User: The target is a DUF6197 family protein from Streptomyces: MQGLIGQVEEVYSAGPGGYPHPTTRHTLRTARELIIRYGWTRGTLCDHRGLCLLGSVQAAALAYDPAVWAREVAAAETRLMATLSTRDPHDLPRFNNRQTWAGPVLDLLLTAAN

The starting design is an 84-residue minibinder: LLSASHQQFLNWVYNDGDPDEPPEVKEIKKEVKKEYEKAKKLLEEGEDEGDEKLIEKVLKELDKVFHDAFKEILKIIEEQIENQ

This is the structural model for those sequences.
Amino acid sequence: MQGLIGQVEEVYSAGPGGYPHPTTRHTLRTARELIIRYGWTRGTLCDHRGLCLLGSVQAAALAYDPAVWAREVAAAETRLMATLSTRDPHDLPRFNNRQTWAGPVLDLLLTAAN
Amino acid sequence: LLSASHQQFLNWVYNDGDPDEPPEVKEIKKEVKKEYEKAKKLLEEGEDEGDEKLIEKVLKELDKVFHDAFKEILKIIEEQIENQ
Repeated sequence: MQGLIGQVEEVYSAGPGGYPHPTTRHTLRTARELIIRYGWTRGTLCDHRGLCLLGSVQAAALAYDPAVWAREVAAAETRLMATLSTRDPHDLPRFNNRQTWAGPVLDLLLTAAN
Repeated sequence: LLSASHQQFLNWVYNDGDPDEPPEVKEIKKEVKKEYEKAKKLLEEGEDEGDEKLIEKVLKELDKVFHDAFKEILKIIEEQIENQ
């Protein structure tokens, strides 16, 4: 009975400002692990230095089919925006790009995942 | 029409200033640009005619194009890093 249908239903049940859906929590934690494993970059989605904040989220969700991937990326972005107390999605790349190292980005992903 | 993530992905795809990018990645970006230009025309037609079914269909196809391209590009980059 468990599987994709149960995960999709949980995603749709999550309200604004509530706990992140279990799949979204996993996506945000996986994005953090990808930055730790492959490195961090800024000014671009990904390159030889690693992944930026949004690149890590997009990469983390690649385990899902394209439609679920798109919804999970959007859900993770919404959670990150809420964690930064912003309504402007462009603040996500701005936050990433003004950092001098990965630490604050890793912290943001951890906070948004909880 | 496009989400912030889609727009950021397109900005990255249209960024041709990285001379160290593998030729295979550049070819995939070219294919994504080509597919997006086709989709853009269809989206404009859908908006002009109020055809919400066409818009939804095209956006779903873009999700697939972006997803598959990014997955392939990341495999190539990961292999390049590991072979250094």

All structures and outcomes here are computed predictions, with nothing measured in a lab.

What happens in the first round, with the binder replacements K to M at position 64 and H to M at position 67?

Advisor: The pair is predicted to impair binding severely. In the starting binder's third helix, K64 rests against target P66, while H67 touches target L62, P66 and W69 and hydrogen-bonds to the backbone of Y64. The variant cannot be placed reliably on the target, so its contacts offer no explanation. The start remains the best design so far.

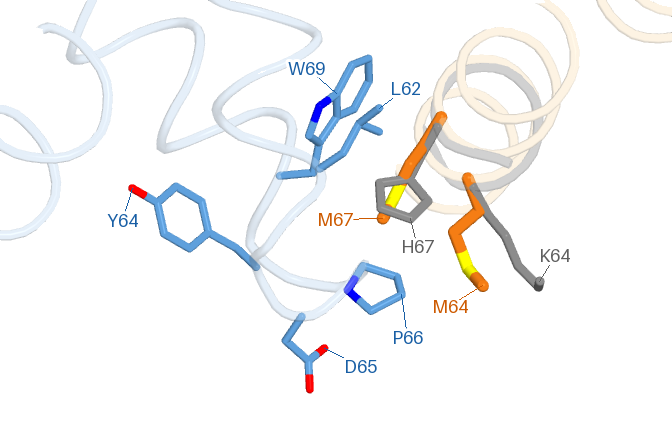
K to M at position 64 and H to M at position 67, with old side chains gray, new ones orange, and target L62, Y64, P66 and W69 blue. In every panel, a dashed line is a polar contact in that particular model; the description keeps to bonds found in a majority of the models.

User: What about F to L at position 9 with H to I at position 67?

Advisor: This variant scores below the start and is dropped. In the binder's first helix, L9 keeps F9's contact with target L45 and adds Q58 and W69. Binder I67 still meets target P66 and W69, but loses L62 and the bond to Y64. That bond, which isoleucine's side chain cannot make, may matter, though neither replacement is tested alone.

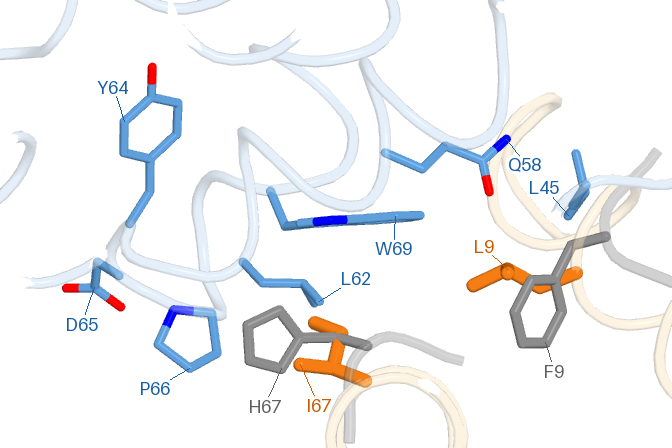
F to L at position 9 and H to I at position 67, with target L45, Q58, Y64, P66 and W69.

User: And W to F at position 12?

Advisor: It is expected to be a far stronger binder and becomes the best design so far. Both rings reach from the first helix to target loop residues L45 and C46, although phenylalanine gives up a hydrogen bond to the C46 backbone. Elsewhere, binder I81 gains target Y38, and binder F70 leaves target L45. The smaller ring plausibly fits this loop more comfortably.

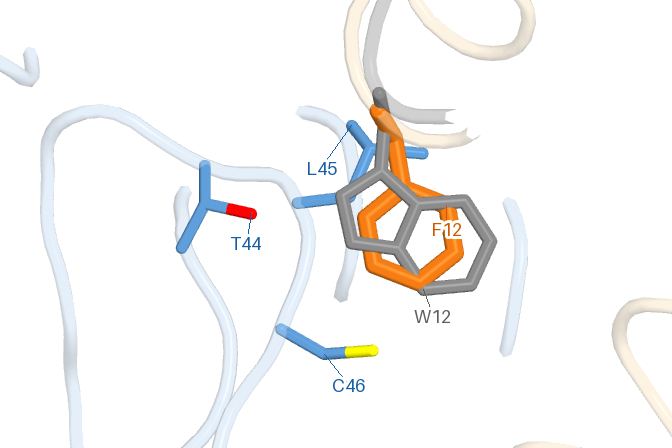
W to F at position 12, with target T44, L45 and C46.

User: What do F to W at position 12 and D to A at position 63 do?

Advisor: The result is predicted to bind far worse, so F12 stays. Binder W12 touches target L45 and C46 and hydrogen-bonds to T44. In the third helix, binder D63 lies against target A70, whereas alanine only grazes target P66. The previous round suggests that tryptophan accounts for much of the loss.

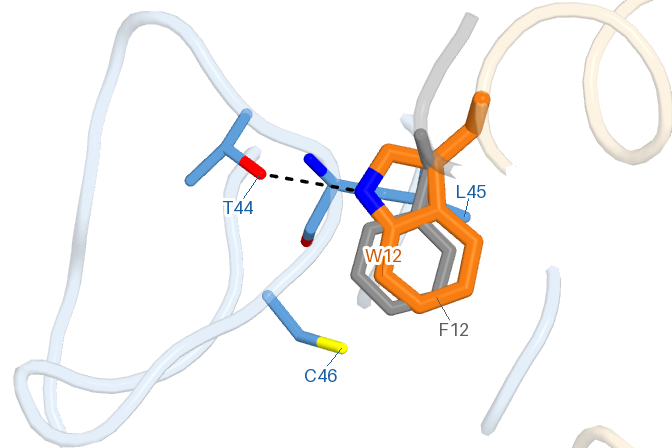
F to W at position 12, with target T44, L45 and C46.

User: Suppose F to W at position 12 comes with H to K at position 67?

Advisor: That scores far below the best design so far. Binder K67 keeps histidine's partners and adds a bond to the target L62 backbone, but binder E78 loses target Y38. Binder W12 again bonds to target T44, so extra hydrogen bonds apparently do not make up for the bulkier ring.

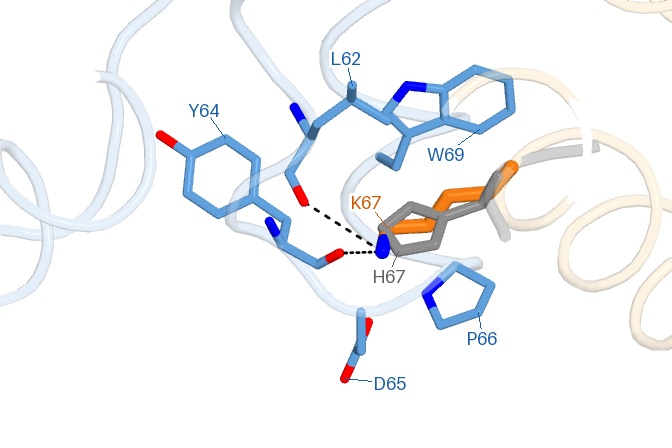
H to K at position 67, with target L62, Y64, D65, P66 and W69.

User: How about F to L at position 12 and F to Y at position 70?

Advisor: This is expected to be a weaker binder and is set aside. Binder L12 holds target L45 but loses C46, perhaps because it lacks a broad, flat ring. In the third helix, binder Y70 also leaves target C46, while bonding to the backbone of target G55. This round alone cannot separate their effects.

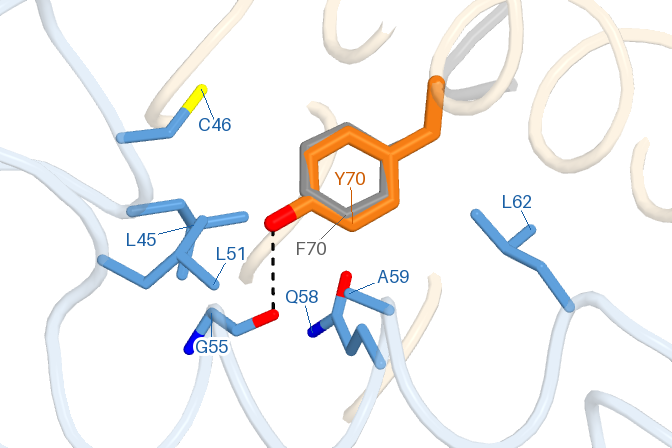
F to Y at position 70, with target C46, G55, Q58, A59 and L62.

User: What follows from E to D at position 78?

Advisor: It is predicted to impair binding, so E78 stays. Either acid touches and hydrogen-bonds to target Y38, but binder I77 and I81 now lose target D47 and H48, respectively. Aspartate is shorter and less suited to helices, so it may unsettle this end of the third helix.

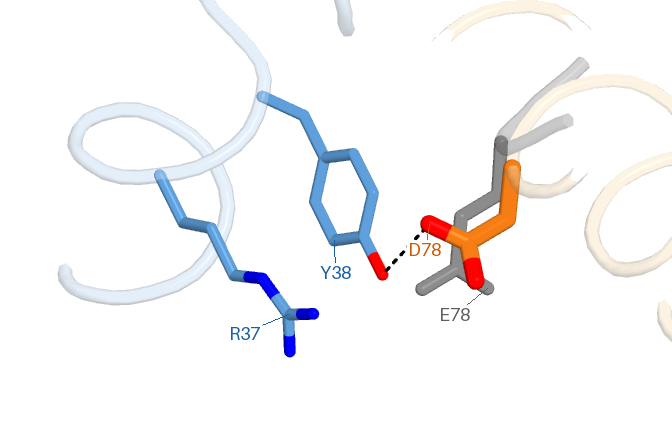
E to D at position 78, with target R37 and Y38.

User: And D to T at position 63 with F to Y at position 70?

Advisor: This design is predicted to bind better, and both replacements carry forward. Binder T63 trades target A70 for P66 and W69, whose rings may suit its methyl group better than a charge. Binder Y70 retains target Q58, A59 and L62 and bonds to the G55 backbone, while binder H67 gains a bond to the target L62 backbone. Neither replacement can take sole credit.

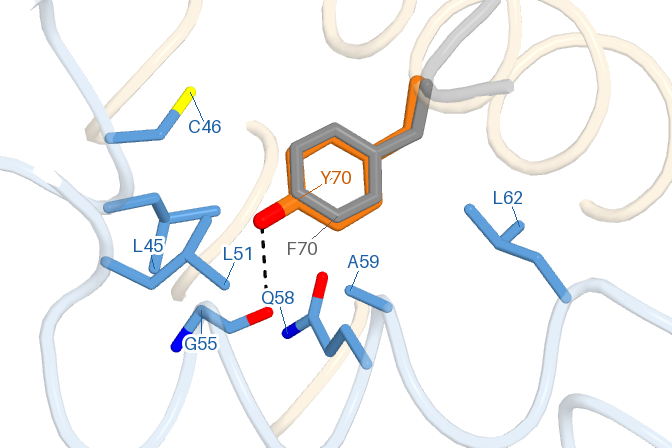
F to Y at position 70, with target G55, Q58, A59 and L62.

User: What about A to F at position 4 and D to K at position 20?

Advisor: Together they are predicted to improve binding, giving a new best design so far. In the first helix, binder A4 reaches only target P89, whereas F4 spreads across target L54, E77, P89, H90 and P93. Binder loop residue D20 has no steady partner, but K20 meets target H48. Binder S5 also gains a bond to target E77. Burying more surface may help at either position.

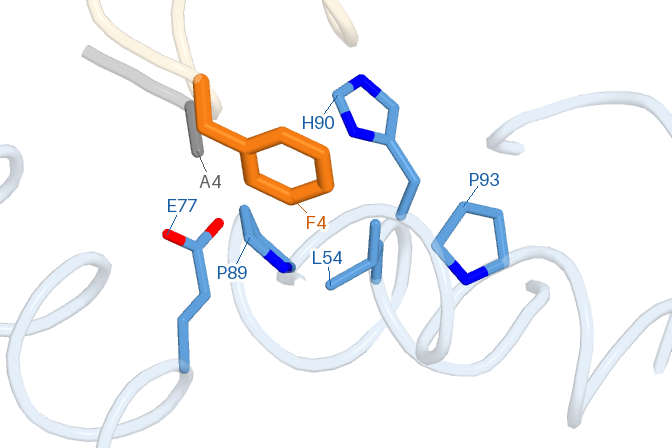
A to F at position 4, with target L54, E77, P89, H90 and P93.

User: How do Y to F at position 70 and E to I at position 78 fare?

Advisor: They score about level with the best design so far and are not kept. Binder F70 loses the bond to target G55 but regains C46. Binder I78 touches target Y38 without bonding to it. Neither hydrogen bond seems essential.

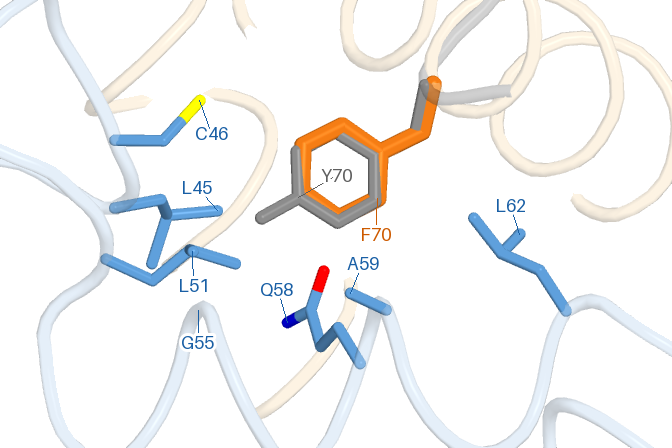
Y to F at position 70, with target C46, G55, Q58, A59 and L62.

User: And S to V at position 5 with E to L at position 78?

Advisor: Predicted binding hardly changes, so neither carries forward. Binder S5 hydrogen-bonds to target Q58 and E77, while valine leans on target W69 and V73 instead. Binder L78 stays against target Y38 without the bond. Nonpolar contact, and new bonds elsewhere to target G43 and H48, may offset the losses.

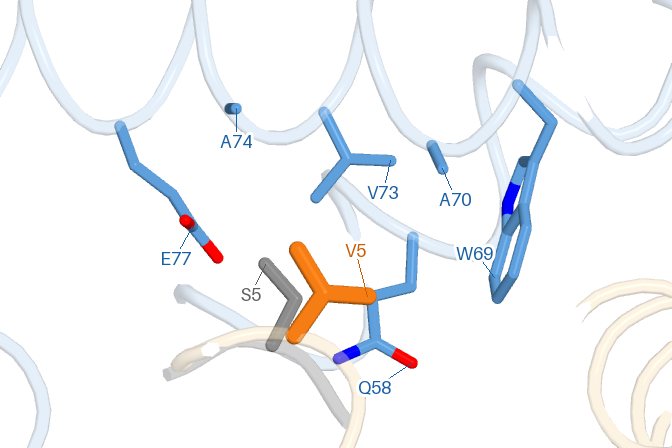
S to V at position 5, with target Q58, W69, V73 and E77.

User: What happens with F to L at position 4 and Q to V at position 8?

Advisor: The variant is expected to bind about equally well and is not adopted. Binder L4 keeps target L54, E77 and P89 but loses H90 and P93. Binder Q8 rests on target L54, whereas valine merely brushes L45, L54 and Q58. A medium-sized hydrophobic residue may suffice at position 4.

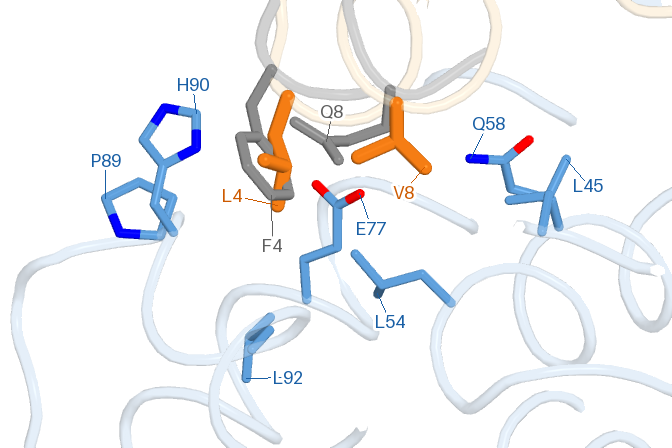
F to L at position 4 and Q to V at position 8, with target L45, L54, Q58, E77 and P89.

User: What about H to W at position 67 and L to I at position 74?

Advisor: They score about the same, leaving the best design so far in place. Binder W67 preserves histidine's bond to the target Y64 backbone, plausibly through its own ring NH, but loses the one to L62. Binder I74, like leucine, contacts target C46 and A59.

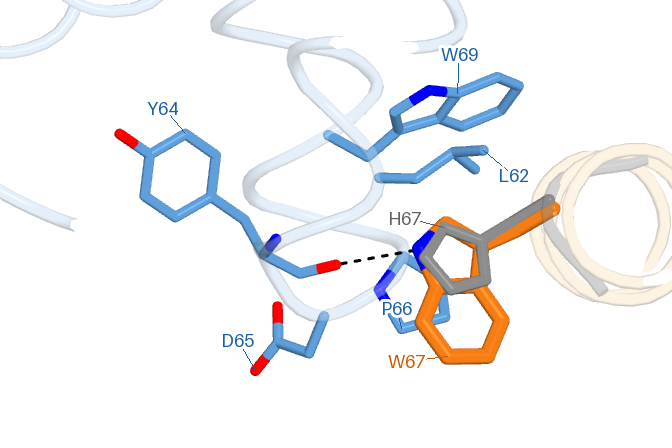
H to W at position 67, with target L62, Y64, D65, P66 and W69.

User: And K to R at position 64?

Advisor: It is predicted to leave binding much as it is, so K64 stays. Both long, positively charged side chains lie against target P66.

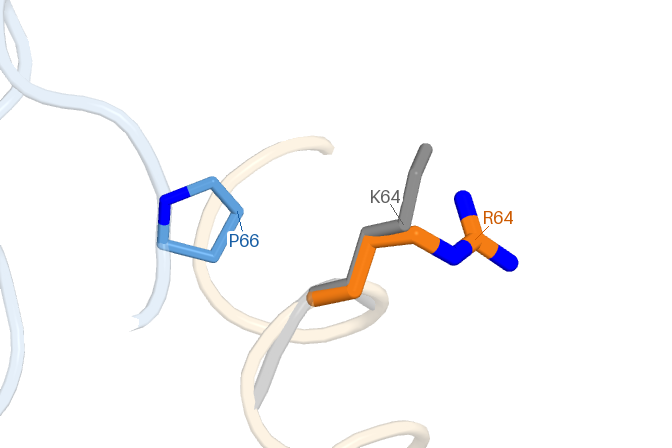
K to R at position 64, with target P66.

User: What comes of F to Y at position 4 with L to V at position 74?

Advisor: A comparable binder is expected, and neither is retained. Binder Y4 covers much of the same patch, losing target P93 but bonding to the P89 backbone. Binder V74 keeps target A59 and swaps C46 for L62. Both sites appear to tolerate related side chains.

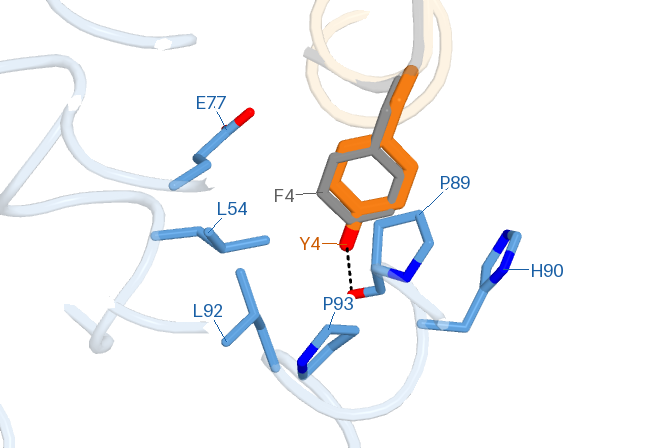
F to Y at position 4, with target L54, E77, P89, H90 and P93.

User: How about K to Q at position 20 and E to L at position 78?

Advisor: This roughly ties the best design so far without displacing it. Binder Q20 keeps target H48 and adds a hydrogen bond there, while binder L78 keeps target Y38 and loses its bond. Neither position seems to need a charge.

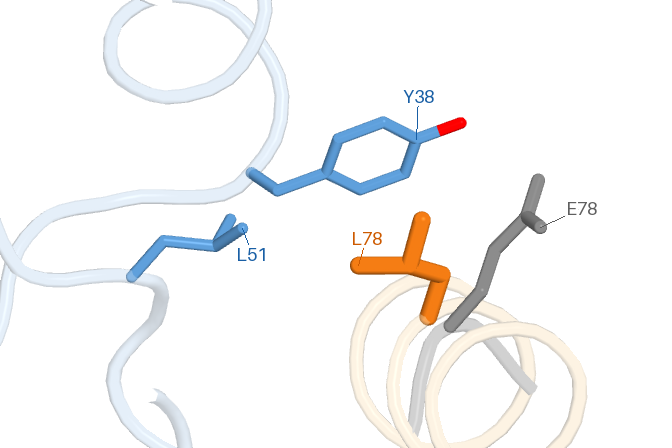
E to L at position 78, with target Y38 and L51.

User: What does D to L at position 18 do?

Advisor: Little change in binding is predicted, and D18 stays. This binder loop residue sits near the like-charged target D47, whereas leucine touches target T44. Removing that possible repulsion brings no clear gain, which the contacts do not explain.

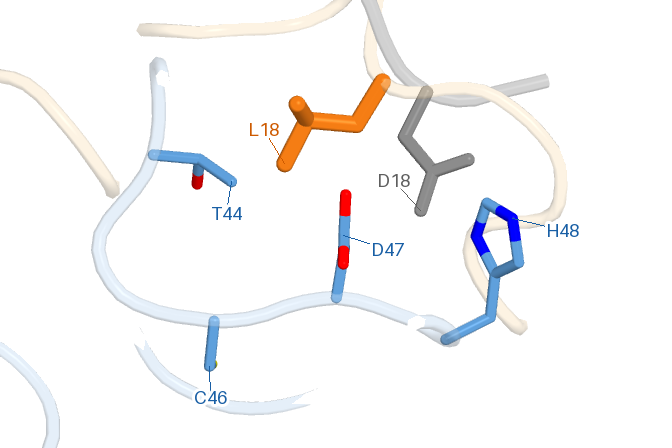
D to L at position 18, with target T44, D47 and H48.

User: And I to V at position 77?

Advisor: It scores on a par with the best design so far and is not kept. Valine still reaches target D47, so isoleucine's extra carbon seems dispensable.

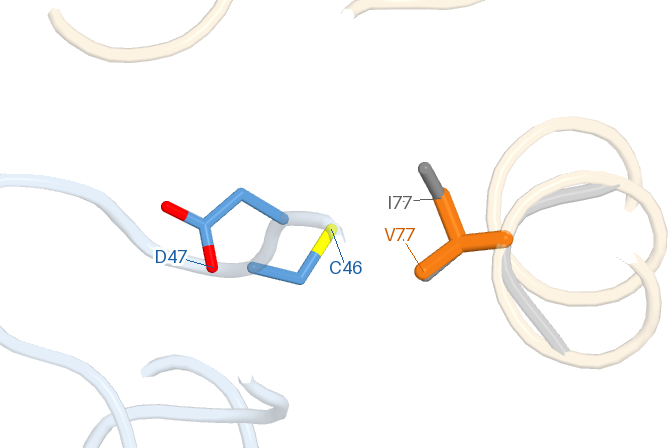
I to V at position 77, with target C46 and D47.

User: What about K to T at position 20 with K to I at position 64?

Advisor: The pair is predicted to bind similarly, so both lysines stay. Binder T20 keeps target H48 and hydrogen-bonds to it, and binder I64 maintains the contact with target P66. Neither contact appears to depend on lysine.

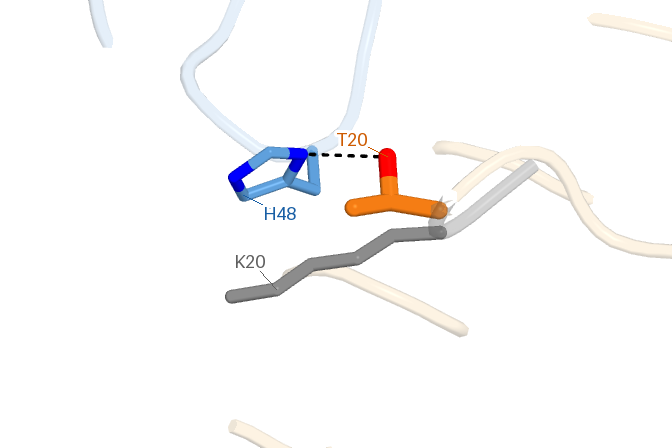
K to T at position 20, with target H48.

User: Which design is best overall, and what does this target want?

Advisor: The design from round nine, which scores far above the start: LLSFSHQQFLNFVYNDGDPKEPPEVKEIKKEVKKEYEKAKKLLEEGEDEGDEKLIEKVLKELTKVFHDAYKEILKIIEEQIENQ

It carries A to F at position 4, W to F at position 12, D to K at position 20, D to T at position 63 and F to Y at position 70.

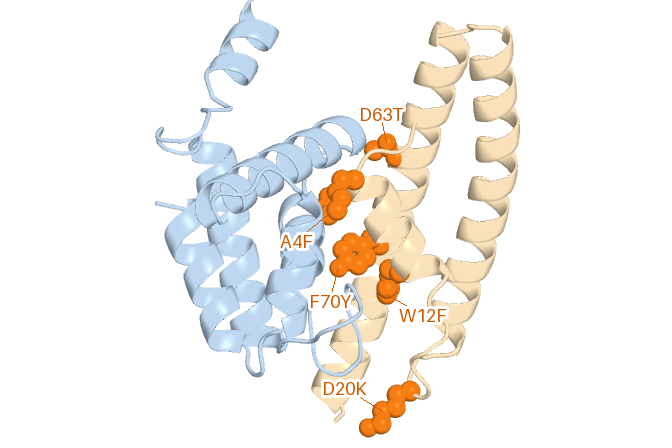
The final complex, with the target pale blue, the binder pale orange and side chains that differ from the start as orange spheres.

Most clearly, the predictions favor phenylalanine at binder position 12, against target L45 and C46. From paired replacements, they also favor a sizeable hydrophobic residue at 4 against target L54 and P89, threonine at 63 against target P66 and W69, and lysine, glutamine or threonine at 20 beside target H48.

Along the third helix, they favor a hydrogen-bonding ring at 67 near target Y64, phenylalanine or tyrosine at 70 over target Q58, A59 and L62, and an aliphatic residue at 74. Position 78 accepts glutamate, leucine or isoleucine against target Y38.

The predictions argue against tryptophan at 12 and aspartate at 78. Leucine at 12 and methionine or isoleucine at 67 also look unfavorable, though each appears only alongside another replacement.